Engineer: The target is Immunity protein 50 of a polymorphic toxin system, from Actinomycetes.

Target sequence: MRYVDLDATIGEITGVISPTGYLNRLPSFVEHLPDGARAFATDAEHYDFYGKRCVKDLTLEVVRFGEPNSGEIELRFRHNCWKHEEDLHIRYMGVSGFDVDAPGGPDWRNLADVILDEVLPNETGCTHEIAFRPGTLTVTCRDLTATWVEADCPEKPRPS

Starting minibinder: MYSIEELEKKIQEKAEEFAKKHSRYIKELSAFIEYDEESGEPVIRINMKRRKSPYSDRPSEEISKKFKAPDDPTEEAIEQLEEVLQFTIA

This is the structural model for those sequences.
């Protein structure tokens, strides 16, 4: 993370996951973000840790690779009923990088709960860095589209 | 600048406002000034009772945190309270 601080201090409280540095910088580069990435990064709930559409505490459930040479990847995140009412689907387009850095090797199946994320512009589009408890996943792409999809809570009792 | 009494009133108002904004999950929230027994220094105490999940029958969670009040009671203390509530308890 460049501006998101995963180990901040507020007063005497250490180890804070703080998006404040990123939010302070976002106005300076928001116009350089591609449209989908911009909409996602500037959503008012994105960094509201109590918000229904905050990425924190989602669980990575599916990675879907598009056809060879399509440059498309889709990530699907399952909500855990804490504050969310929707799953998050992110479709990346024009993908030129997909990096997983996790203990025990680059296996995205061992990533689980999202700690936080950071979207930054680059010359050809953007990067999306997602921090998880055991590691990170970084996508380099032309743009992304984030869609929230209503889904039953995994803990919700089934109707009988 | 606030006196300690004014600061306590302001942090209580901020906590009430925060609890109303997030009433979906926050059942009770209080913030007040207490003095550390060993150092005698003022600290801001936060006590929260919240839902664990909207679908869980489990009891509410009780959370207590404290952090040092600023030496000079200012608007910065109110901002720190909001950051603590937003980023350290959720």
């Amino acid at each position: 993370m460049r501006y998101v601080d995963l180990d901040a201090t507020i007063g005497e409280i250490t180890g804070v996951i703080s998006p404040t540095g990123y939010l302070n910088r976002l106005p300076s580069f928001v116009e350089h973000l591609p449209d989908g990435a911009r909409a996602f990064a500037t959503d008012a709930e994105h960094y509201d840790f109590y918000g229904k559409r905050c990425v924190k505490d989602l669980t990575l459930e599916v990675v879907r690779f598009g056809e060879p040479n399509s440059g498309e990847i889709e990530l699907r995140f399952r909500h855990n009923c804490w504050k969310h009412e929707e799953d998050l689907h992110i479709r990346y387009m024009g993908v030129s990088g997909f990096d997983v850095d996790a203990p025990g090797g680059p296996d995205w199946r061992n990533l689980a709960d999202v700690i936080l994320d950071e979207v930054l512009p680059n010359e050809t589009g953007c990067t999306h860095e997602i921090a998880f408890r055991p590691g990170t996943l970084t996508v380099t792409c032309r743009d992304l589209t984030a869609t929230w999809v209503e889904a039953d809570c995994p803990e919700k009792p089934r109707p009988s | 600048m606030y006196s300690i009494e004014e600061l306590e009133k302001k942090i209580q108002e901020k906590a009430e406002e925060f609890a109303k904004k997030h009433s979906r999950y926050i059942k009770e929230l209080s913030a007040f000034i207490e003095y550390d027994e060993e150092s005698g220094e003022p600290v801001i105490r936060i006590n929260m009772k919240r839902r664990k999940s909207p679908y869980s029958d489990r009891p509410s969670e009780e959370i207590s945190k404290k952090f040092k009040a600023p030496d000079d009671p200012t608007e910065e203390a109110i901002e720190q309270l909001e950051e603590v509530l937003q980023f350290t308890i959720a």

Analyst: Nothing here is measured in a lab; every structure and outcome is a computed prediction.

Engineer: The first variant is Glu83→Arg + Ala90→Leu. The binder's Glu83 rests on the target's Ile10, and its Ala90 on the target's Phe49 and Tyr50. What is your verdict?

Analyst: Unfavourable; predicted binding goes down, and the starting design remains the running best. No reliable pose emerges, so charge reversal and crowding by leucine are only possible explanations.

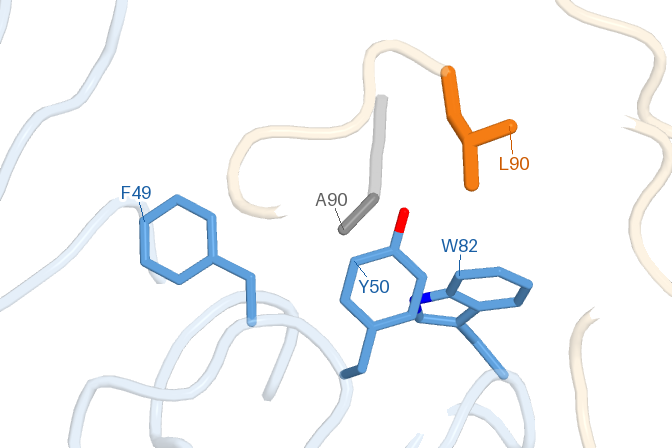
Ala90→Leu on the earlier pose, with the old side chain gray, the new one orange and target Phe49, Tyr50 and Trp82 blue. Only one of the repeated predictions is pictured each time, with dashes for its possible hydrogen bonds; the text goes by what most predictions agree on, which may be fewer bonds.

Engineer: Is Arg24→Glu + Tyr25→Leu harmful or helpful? In a binder loop, Arg24 forms a salt bridge with the target's Glu85 and hydrogen-bonds to its Lys83 backbone, while Tyr25 packs against target Trp82 and Lys83.

Analyst: Very harmful, apparently, and the complex cannot be modelled with confidence. Glutamate would face an acidic partner in place of the salt bridge, though leucine may share the blame.

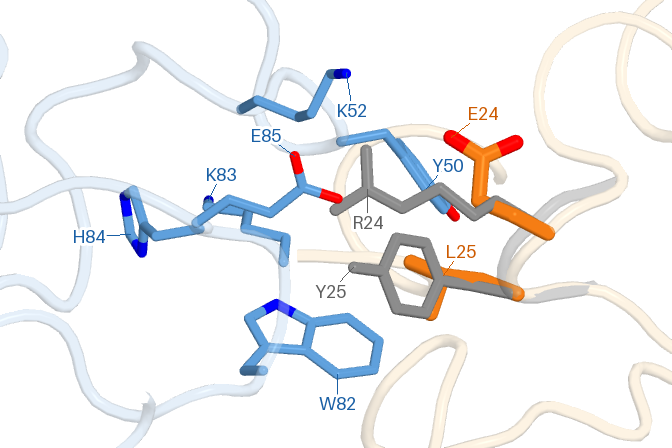
Arg24→Glu + Tyr25→Leu on the earlier pose, near target Lys52, Trp82, Lys83 and Glu85.

Engineer: Take Arg50→Thr + Pro54→Glu + Phe87→Met. Binder Arg50 grazes target Trp82, Pro54 meets target Cys81, and helical Phe87 lies against target Pro19 and Phe49. True or false: this variant binds less tightly than the running best.

Analyst: True, it is predicted to bind far less tightly, with no dependable pose. Losing proline's stiffness or phenylalanine's flat ring could each be costly.

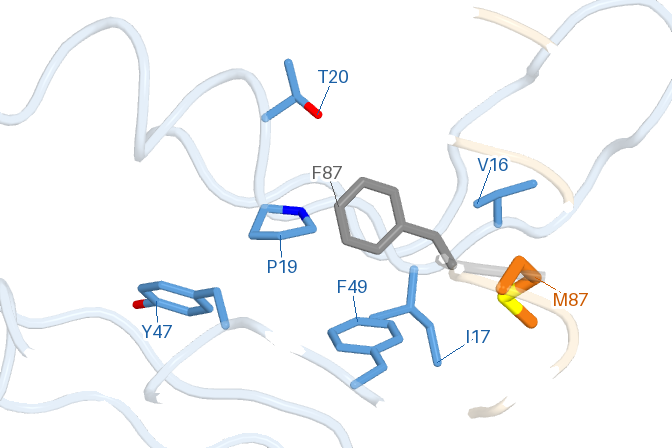
Phe87→Met on the earlier pose, beside target Val16, Pro19 and Phe49.

Engineer: Is complex formation favoured by Pro59→Lys + Phe87→Tyr + Thr88→Ala? Pro59 has no steady partner, Phe87 touches target Pro19 and Phe49, and Thr88 touches target Ile13 and Val16.

Analyst: Favoured, in the prediction, so this becomes the running best. Tyr87 and Ala88 keep those contacts, Lys59 stays clear, and binder Gln86 now packs on target Tyr50. Tyrosine preserves the ring and alanine suits a nonpolar patch, but neither can be credited alone.

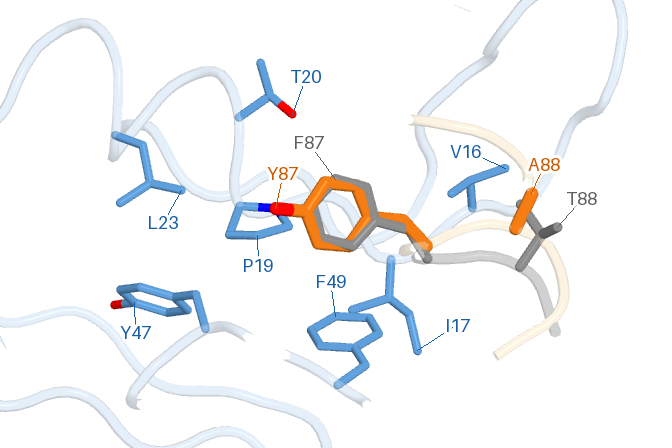
Phe87→Tyr + Thr88→Ala, with target Val16, Pro19, Thr20 and Phe49.

Engineer: How do you judge Tyr25→Leu + Ile26→Pro? Tyr25 touches target Trp82 and Lys83, hydrogen-bonding to the latter's backbone, and Ile26 sits against target Tyr50.

Analyst: Strongly unfavourable; expected binding drops and the pose is uncertain. Proline removes a backbone NH and may distort this loop, though leucine's role is again unresolved.

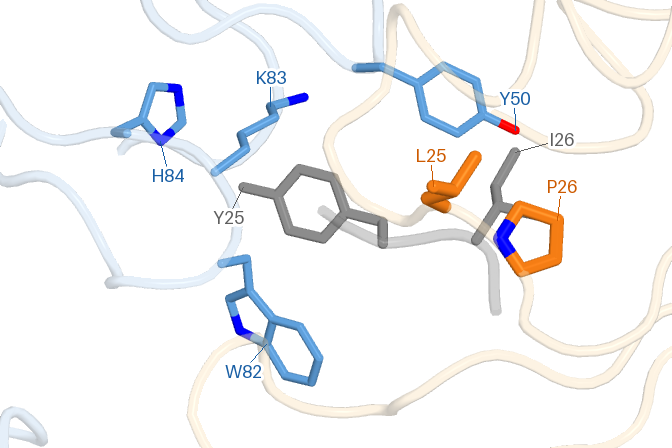
Tyr25→Leu + Ile26→Pro on the earlier pose, near target Tyr50, Trp82 and Lys83.

Engineer: Does Pro54→Arg + Tyr87→Asp help or harm? Pro54 contacts the target's Cys81, and Tyr87 its Pro19 and Phe49.

Analyst: It appears to harm greatly, leaving no trustworthy pose. Aspartate would put a charge against nonpolar side chains, and losing the proline may add to that.

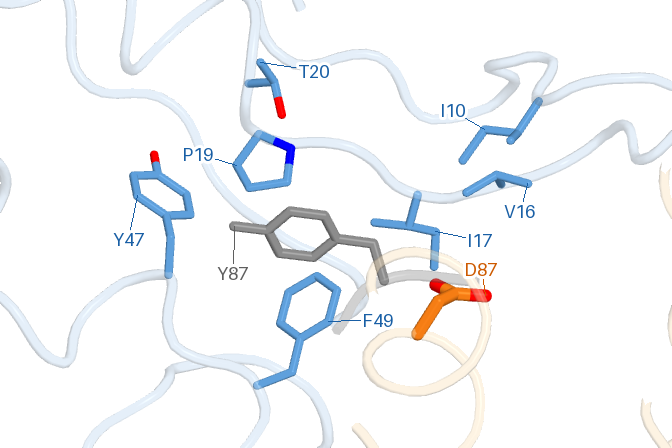
Tyr87→Asp, with target Val16, Pro19 and Phe49.

Engineer: Consider Lys52→Tyr + Lys68→Asn. Binder Lys52 leans on target Trp82, and Lys68, on a strand, skims target Gly11 and Glu12. True or false: binding is weaker than in the running best.

Analyst: False; it is predicted to be tighter, and both mutations carry forward. Asn68 hydrogen-bonds to target Glu12 and packs against it, while binder Lys65 gains contact with target Ile13. Tyr52 only brushes Trp82. The short amide may fit this edge well, but its effect is not isolated.

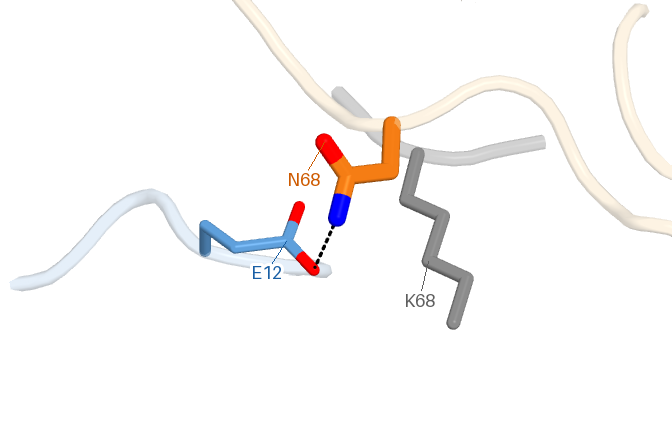
Lys68→Asn, beside target Glu12.

Engineer: Does Tyr55→Ser + Val84→Thr + Leu85→Met favour or disfavour the complex? Tyr55 lies on target Cys81, Cys153 and Lys156, Val84 on target Ile10 and Ile13, and Leu85 makes a backbone hydrogen bond to target Tyr50.

Analyst: It is heavily disfavoured in the model, with no convincing pose. Serine gives up a broad ring and threonine brings a hydroxyl to two isoleucines, so two patches probably suffer together.

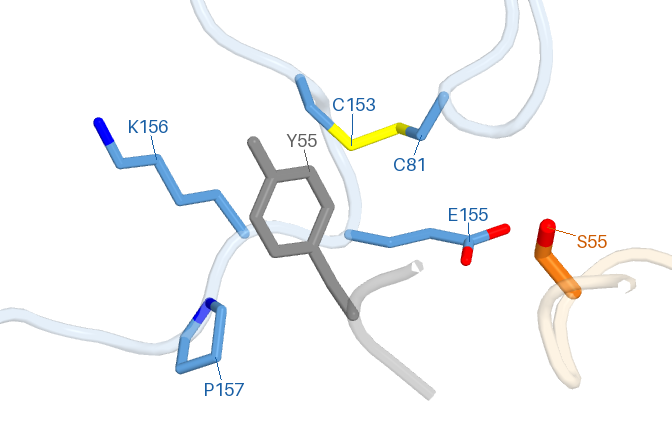
Tyr55→Ser on the earlier pose, near target Cys81, Cys153 and Lys156.

Engineer: What verdict for Met48→Lys + Phe67→His + Tyr87→Thr? The strand residues Met48 and Phe67 lightly touch target Tyr50 and Glu12 respectively, and Tyr87 covers target Pro19 and Phe49.

Analyst: Very unfavourable; computed binding falls and no pose is credible. Threonine is probably too small to replace the ring, and more polar strands might also unsettle the binder's fold.

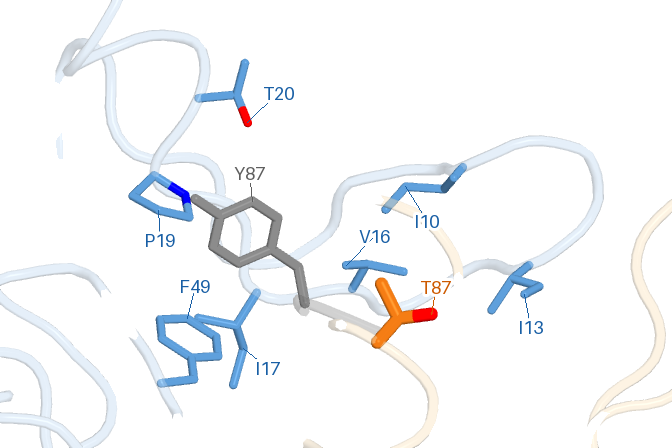
Tyr87→Thr on the earlier pose, among target Val16, Pro19 and Phe49.

Engineer: Harmful or helpful: Arg24→Val + Ser53→Lys? Arg24 pairs with the target's Glu85 while lying close to its Lys52, and Ser53 just reaches target Cys81 and Trp82.

Analyst: Severely harmful, by prediction, with the pose unresolved. Valine offers none of arginine's polar bonds, and lysine may be too long for serine's space.

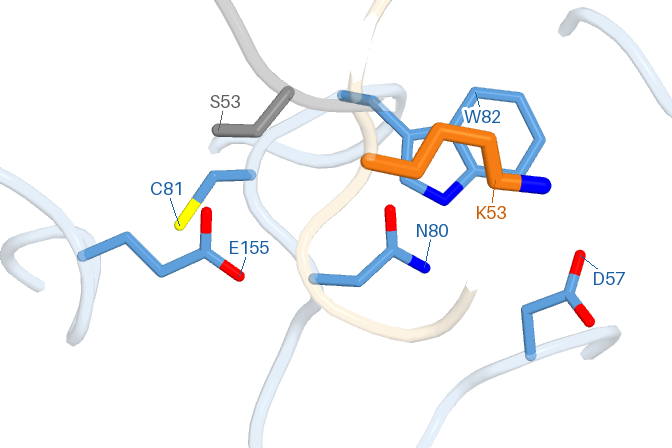
Ser53→Lys on the earlier pose, near target Asn80, Cys81 and Trp82.

Engineer: In Tyr25→Gly + Leu85→Asp, the old tyrosine spans target Tyr50, Trp82 and Lys83, and the leucine's backbone bonds to target Tyr50. True or false: this weakens binding.

Analyst: True, it is expected to bind much less tightly, and its placement is unclear. Glycine removes the side-chain packing, while aspartate, a poor helix former, could disturb that backbone bond.

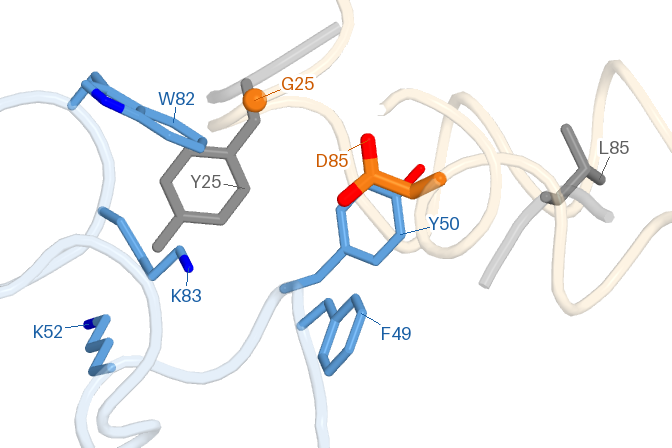
Tyr25→Gly + Leu85→Asp on the earlier pose, with target Tyr50, Trp82 and Lys83.

Engineer: Is the complex favoured by Gln86→Lys + Ile89→Phe? Gln86 hydrogen-bonds to the target's Asp48 and packs on its Tyr50, which Ile89 only grazes.

Analyst: Favoured, as modelled, giving a new running best. The contacts don't explain it: both new residues touch lightly, the hydrogen bond is gone, and binder Ala88 and Ala90 lose packing on target Val16 and Tyr50 respectively. Lysine might benefit from the negative charge of Asp48.

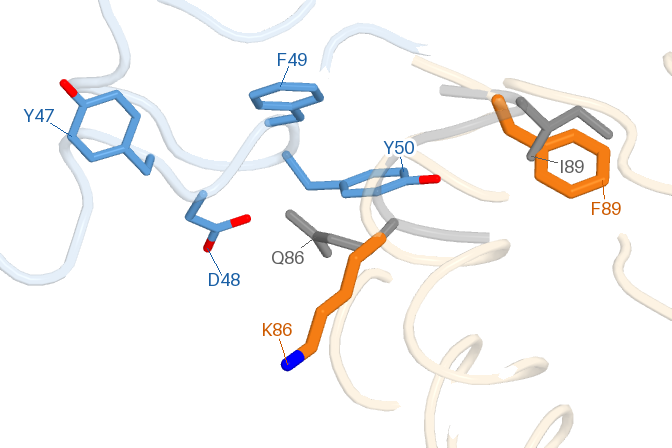
Gln86→Lys + Ile89→Phe, with target Asp48, Phe49 and Tyr50.

Engineer: Your verdict on Lys86→Glu + Tyr87→Phe? Lys86 skims target Phe49 and Tyr50, and Tyr87 rests on target Pro19 and Phe49.

Analyst: Unfavourable; predicted binding declines. Glu86 sits near target Asp48, suggesting repulsion. Phe87 moves onto target Ile10, Ile13 and Val16, and binder Phe67 picks up Ile13, evidently without compensating.

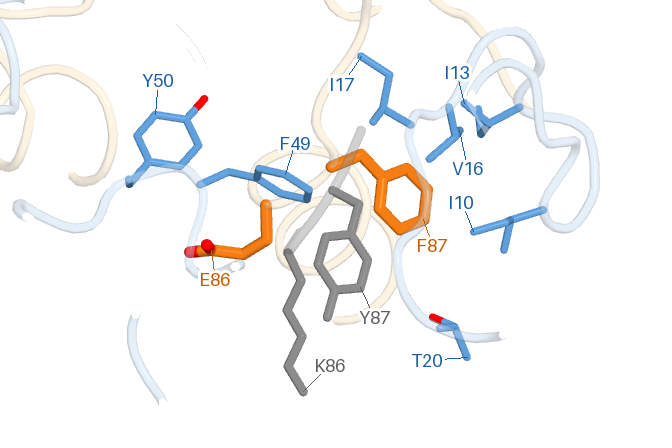
Lys86→Glu + Tyr87→Phe, with target Ile10, Ile13, Val16 and Phe49.

Engineer: Would Phe18→Ile + Gln80→Val be harmful or helpful? Phe18, on the first helix, packs against target Tyr50, and Gln80, on the second, brushes target Ile10 and Gly11.

Analyst: Harmful, apparently. Both replacements keep those contacts and binder Phe67 gains target Ile13, but Arg24 loses its packing on target Lys52, and Tyr25 its bond to target Lys83. The larger ring may help position that neighbouring loop.

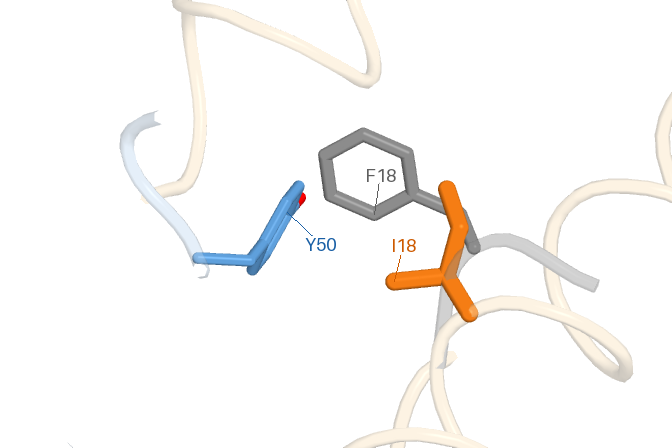
Phe18→Ile beside target Tyr50, with the old binder laid onto the new pose.

Engineer: Now Tyr25→Ile + Asn68→Lys. Tyr25 packs on target Tyr50 and Lys83 and bonds to the Lys83 backbone, while Asn68 hydrogen-bonds to target Glu12. True or false: this binds less tightly than the running best.

Analyst: False; the prediction is tighter binding, and both mutations are kept. Ile25 retains the packing without the bond, and Lys68 hardly touches Glu12, so neither residue's hydrogen bonding looks essential. Binder Arg24 trades its salt bridge for a bond to the target's Tyr50 backbone. Binder Arg51 bonds to the target's Trp82 backbone and Ser53 packs on that residue, though Tyr55 leaves target Cys153. Compact, branched isoleucine may let the loops settle differently.

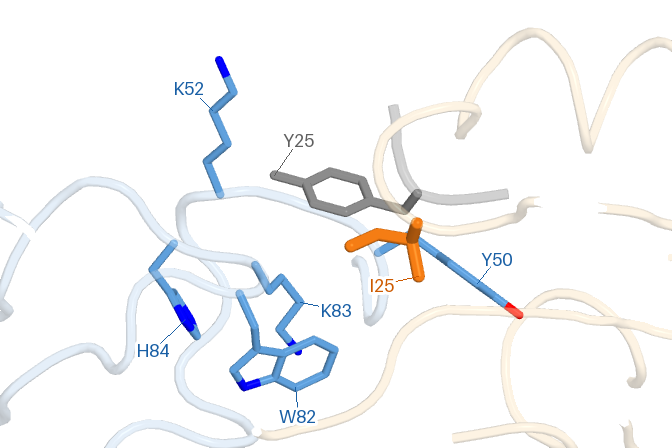
Tyr25→Ile, with target Tyr50, Trp82 and Lys83.

Engineer: Is formation favoured or disfavoured by Ile25→Tyr + Tyr52→Lys + Tyr87→Phe? Ile25 contacts target Tyr50 and Lys83, Tyr52 grazes target Trp82, and Tyr87 contacts target Pro19 and Phe49.

Analyst: Disfavoured, according to the model. Tyr25 lies on Tyr50 and Trp82, binder Lys52 has no steady partner, and Phe87 keeps the ring's contacts. Arg24 regains its salt bridge but loses the Tyr50 backbone bond, and Tyr55 leaves target Asn80. That backbone bond may be worth more than the bridge, though the mutations are inseparable here.

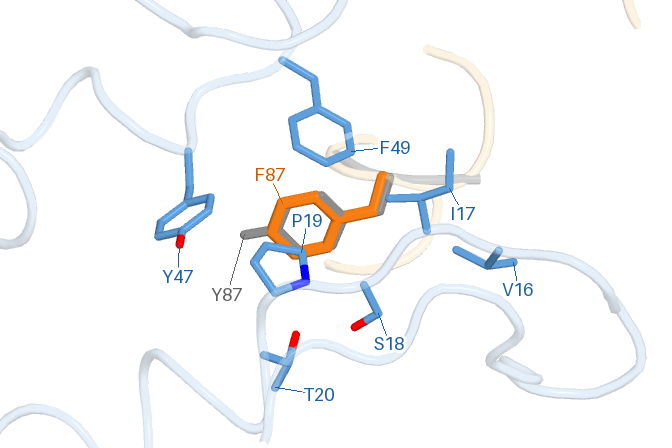
Tyr87→Phe, with target Pro19, Thr20 and Phe49.

Engineer: What about Leu85→Gly + Lys86→Gly + Tyr87→Trp? Leu85's backbone bonds to target Tyr50, Lys86 lightly touches target Phe49 and Tyr50, and Tyr87 packs on target Pro19 and Phe49.

Analyst: Strongly unfavourable; predicted binding drops and the pose shifts. Gly86 takes over the backbone bond, Gly85 disengages, and Trp87 keeps only Phe49. Binder Arg50 gains a salt bridge to target Asp57, but Arg51 and Pro54 lose their hold on target Trp82. Adjacent glycines probably loosen the helix, and tryptophan may be too bulky.

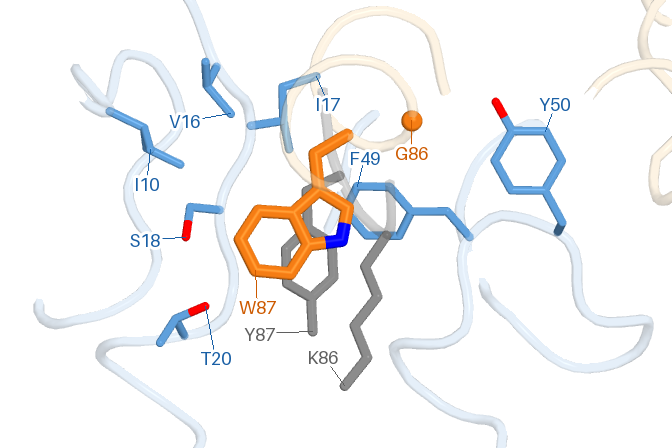
Lys86→Gly + Tyr87→Trp, with target Val16, Phe49 and Tyr50.

Engineer: Which design is best overall?

Analyst: The one carrying Tyr25→Ile + Lys52→Tyr + Pro59→Lys + Gln86→Lys + Phe87→Tyr + Thr88→Ala + Ile89→Phe. It is predicted to bind far better than the start, with a confidently modelled interface.

Final sequence: MYSIEELEKKIQEKAEEFAKKHSRIIKELSAFIEYDEESGEPVIRINMKRRYSPYSDRKSEEISKKFKAPDDPTEEAIEQLEEVLKYAFA

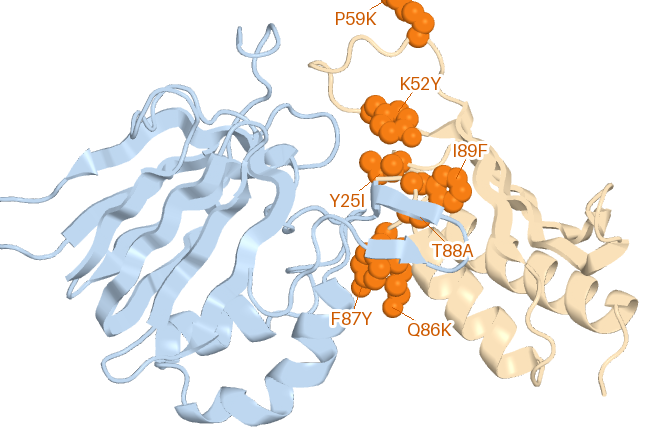
The final complex, target pale blue and binder pale orange, with side chains that differ from the start as orange spheres.

Engineer: What does this target want from a binder?

Analyst: The predictions favour surrounding the target's Tyr50 with binder Phe18, His22, Ile25 and Ile26, backed by hydrogen bonds from Arg24 and the Leu85 backbone. They favour tyrosine at binder position 87 against target Pro19 and Phe49, and modest nonpolar residues, Val84 and Ala88, on target Ile10, Ile13 and Val16. Binder Glu83 bonds to target Thr20, and small Ala90 meets target Phe49. Binder Arg51, Ser53 and Pro54 hold target Trp82, while Tyr55's ring reaches target Asn80, Pro157 and Arg158.

They argue against acids at binder positions 24 and 85 to 87, losing the ring at 55 or 87, replacing Pro54 with a charged residue, and putting glycine or proline into the contacting segments. Every variant changes several residues, so these preferences remain inferences.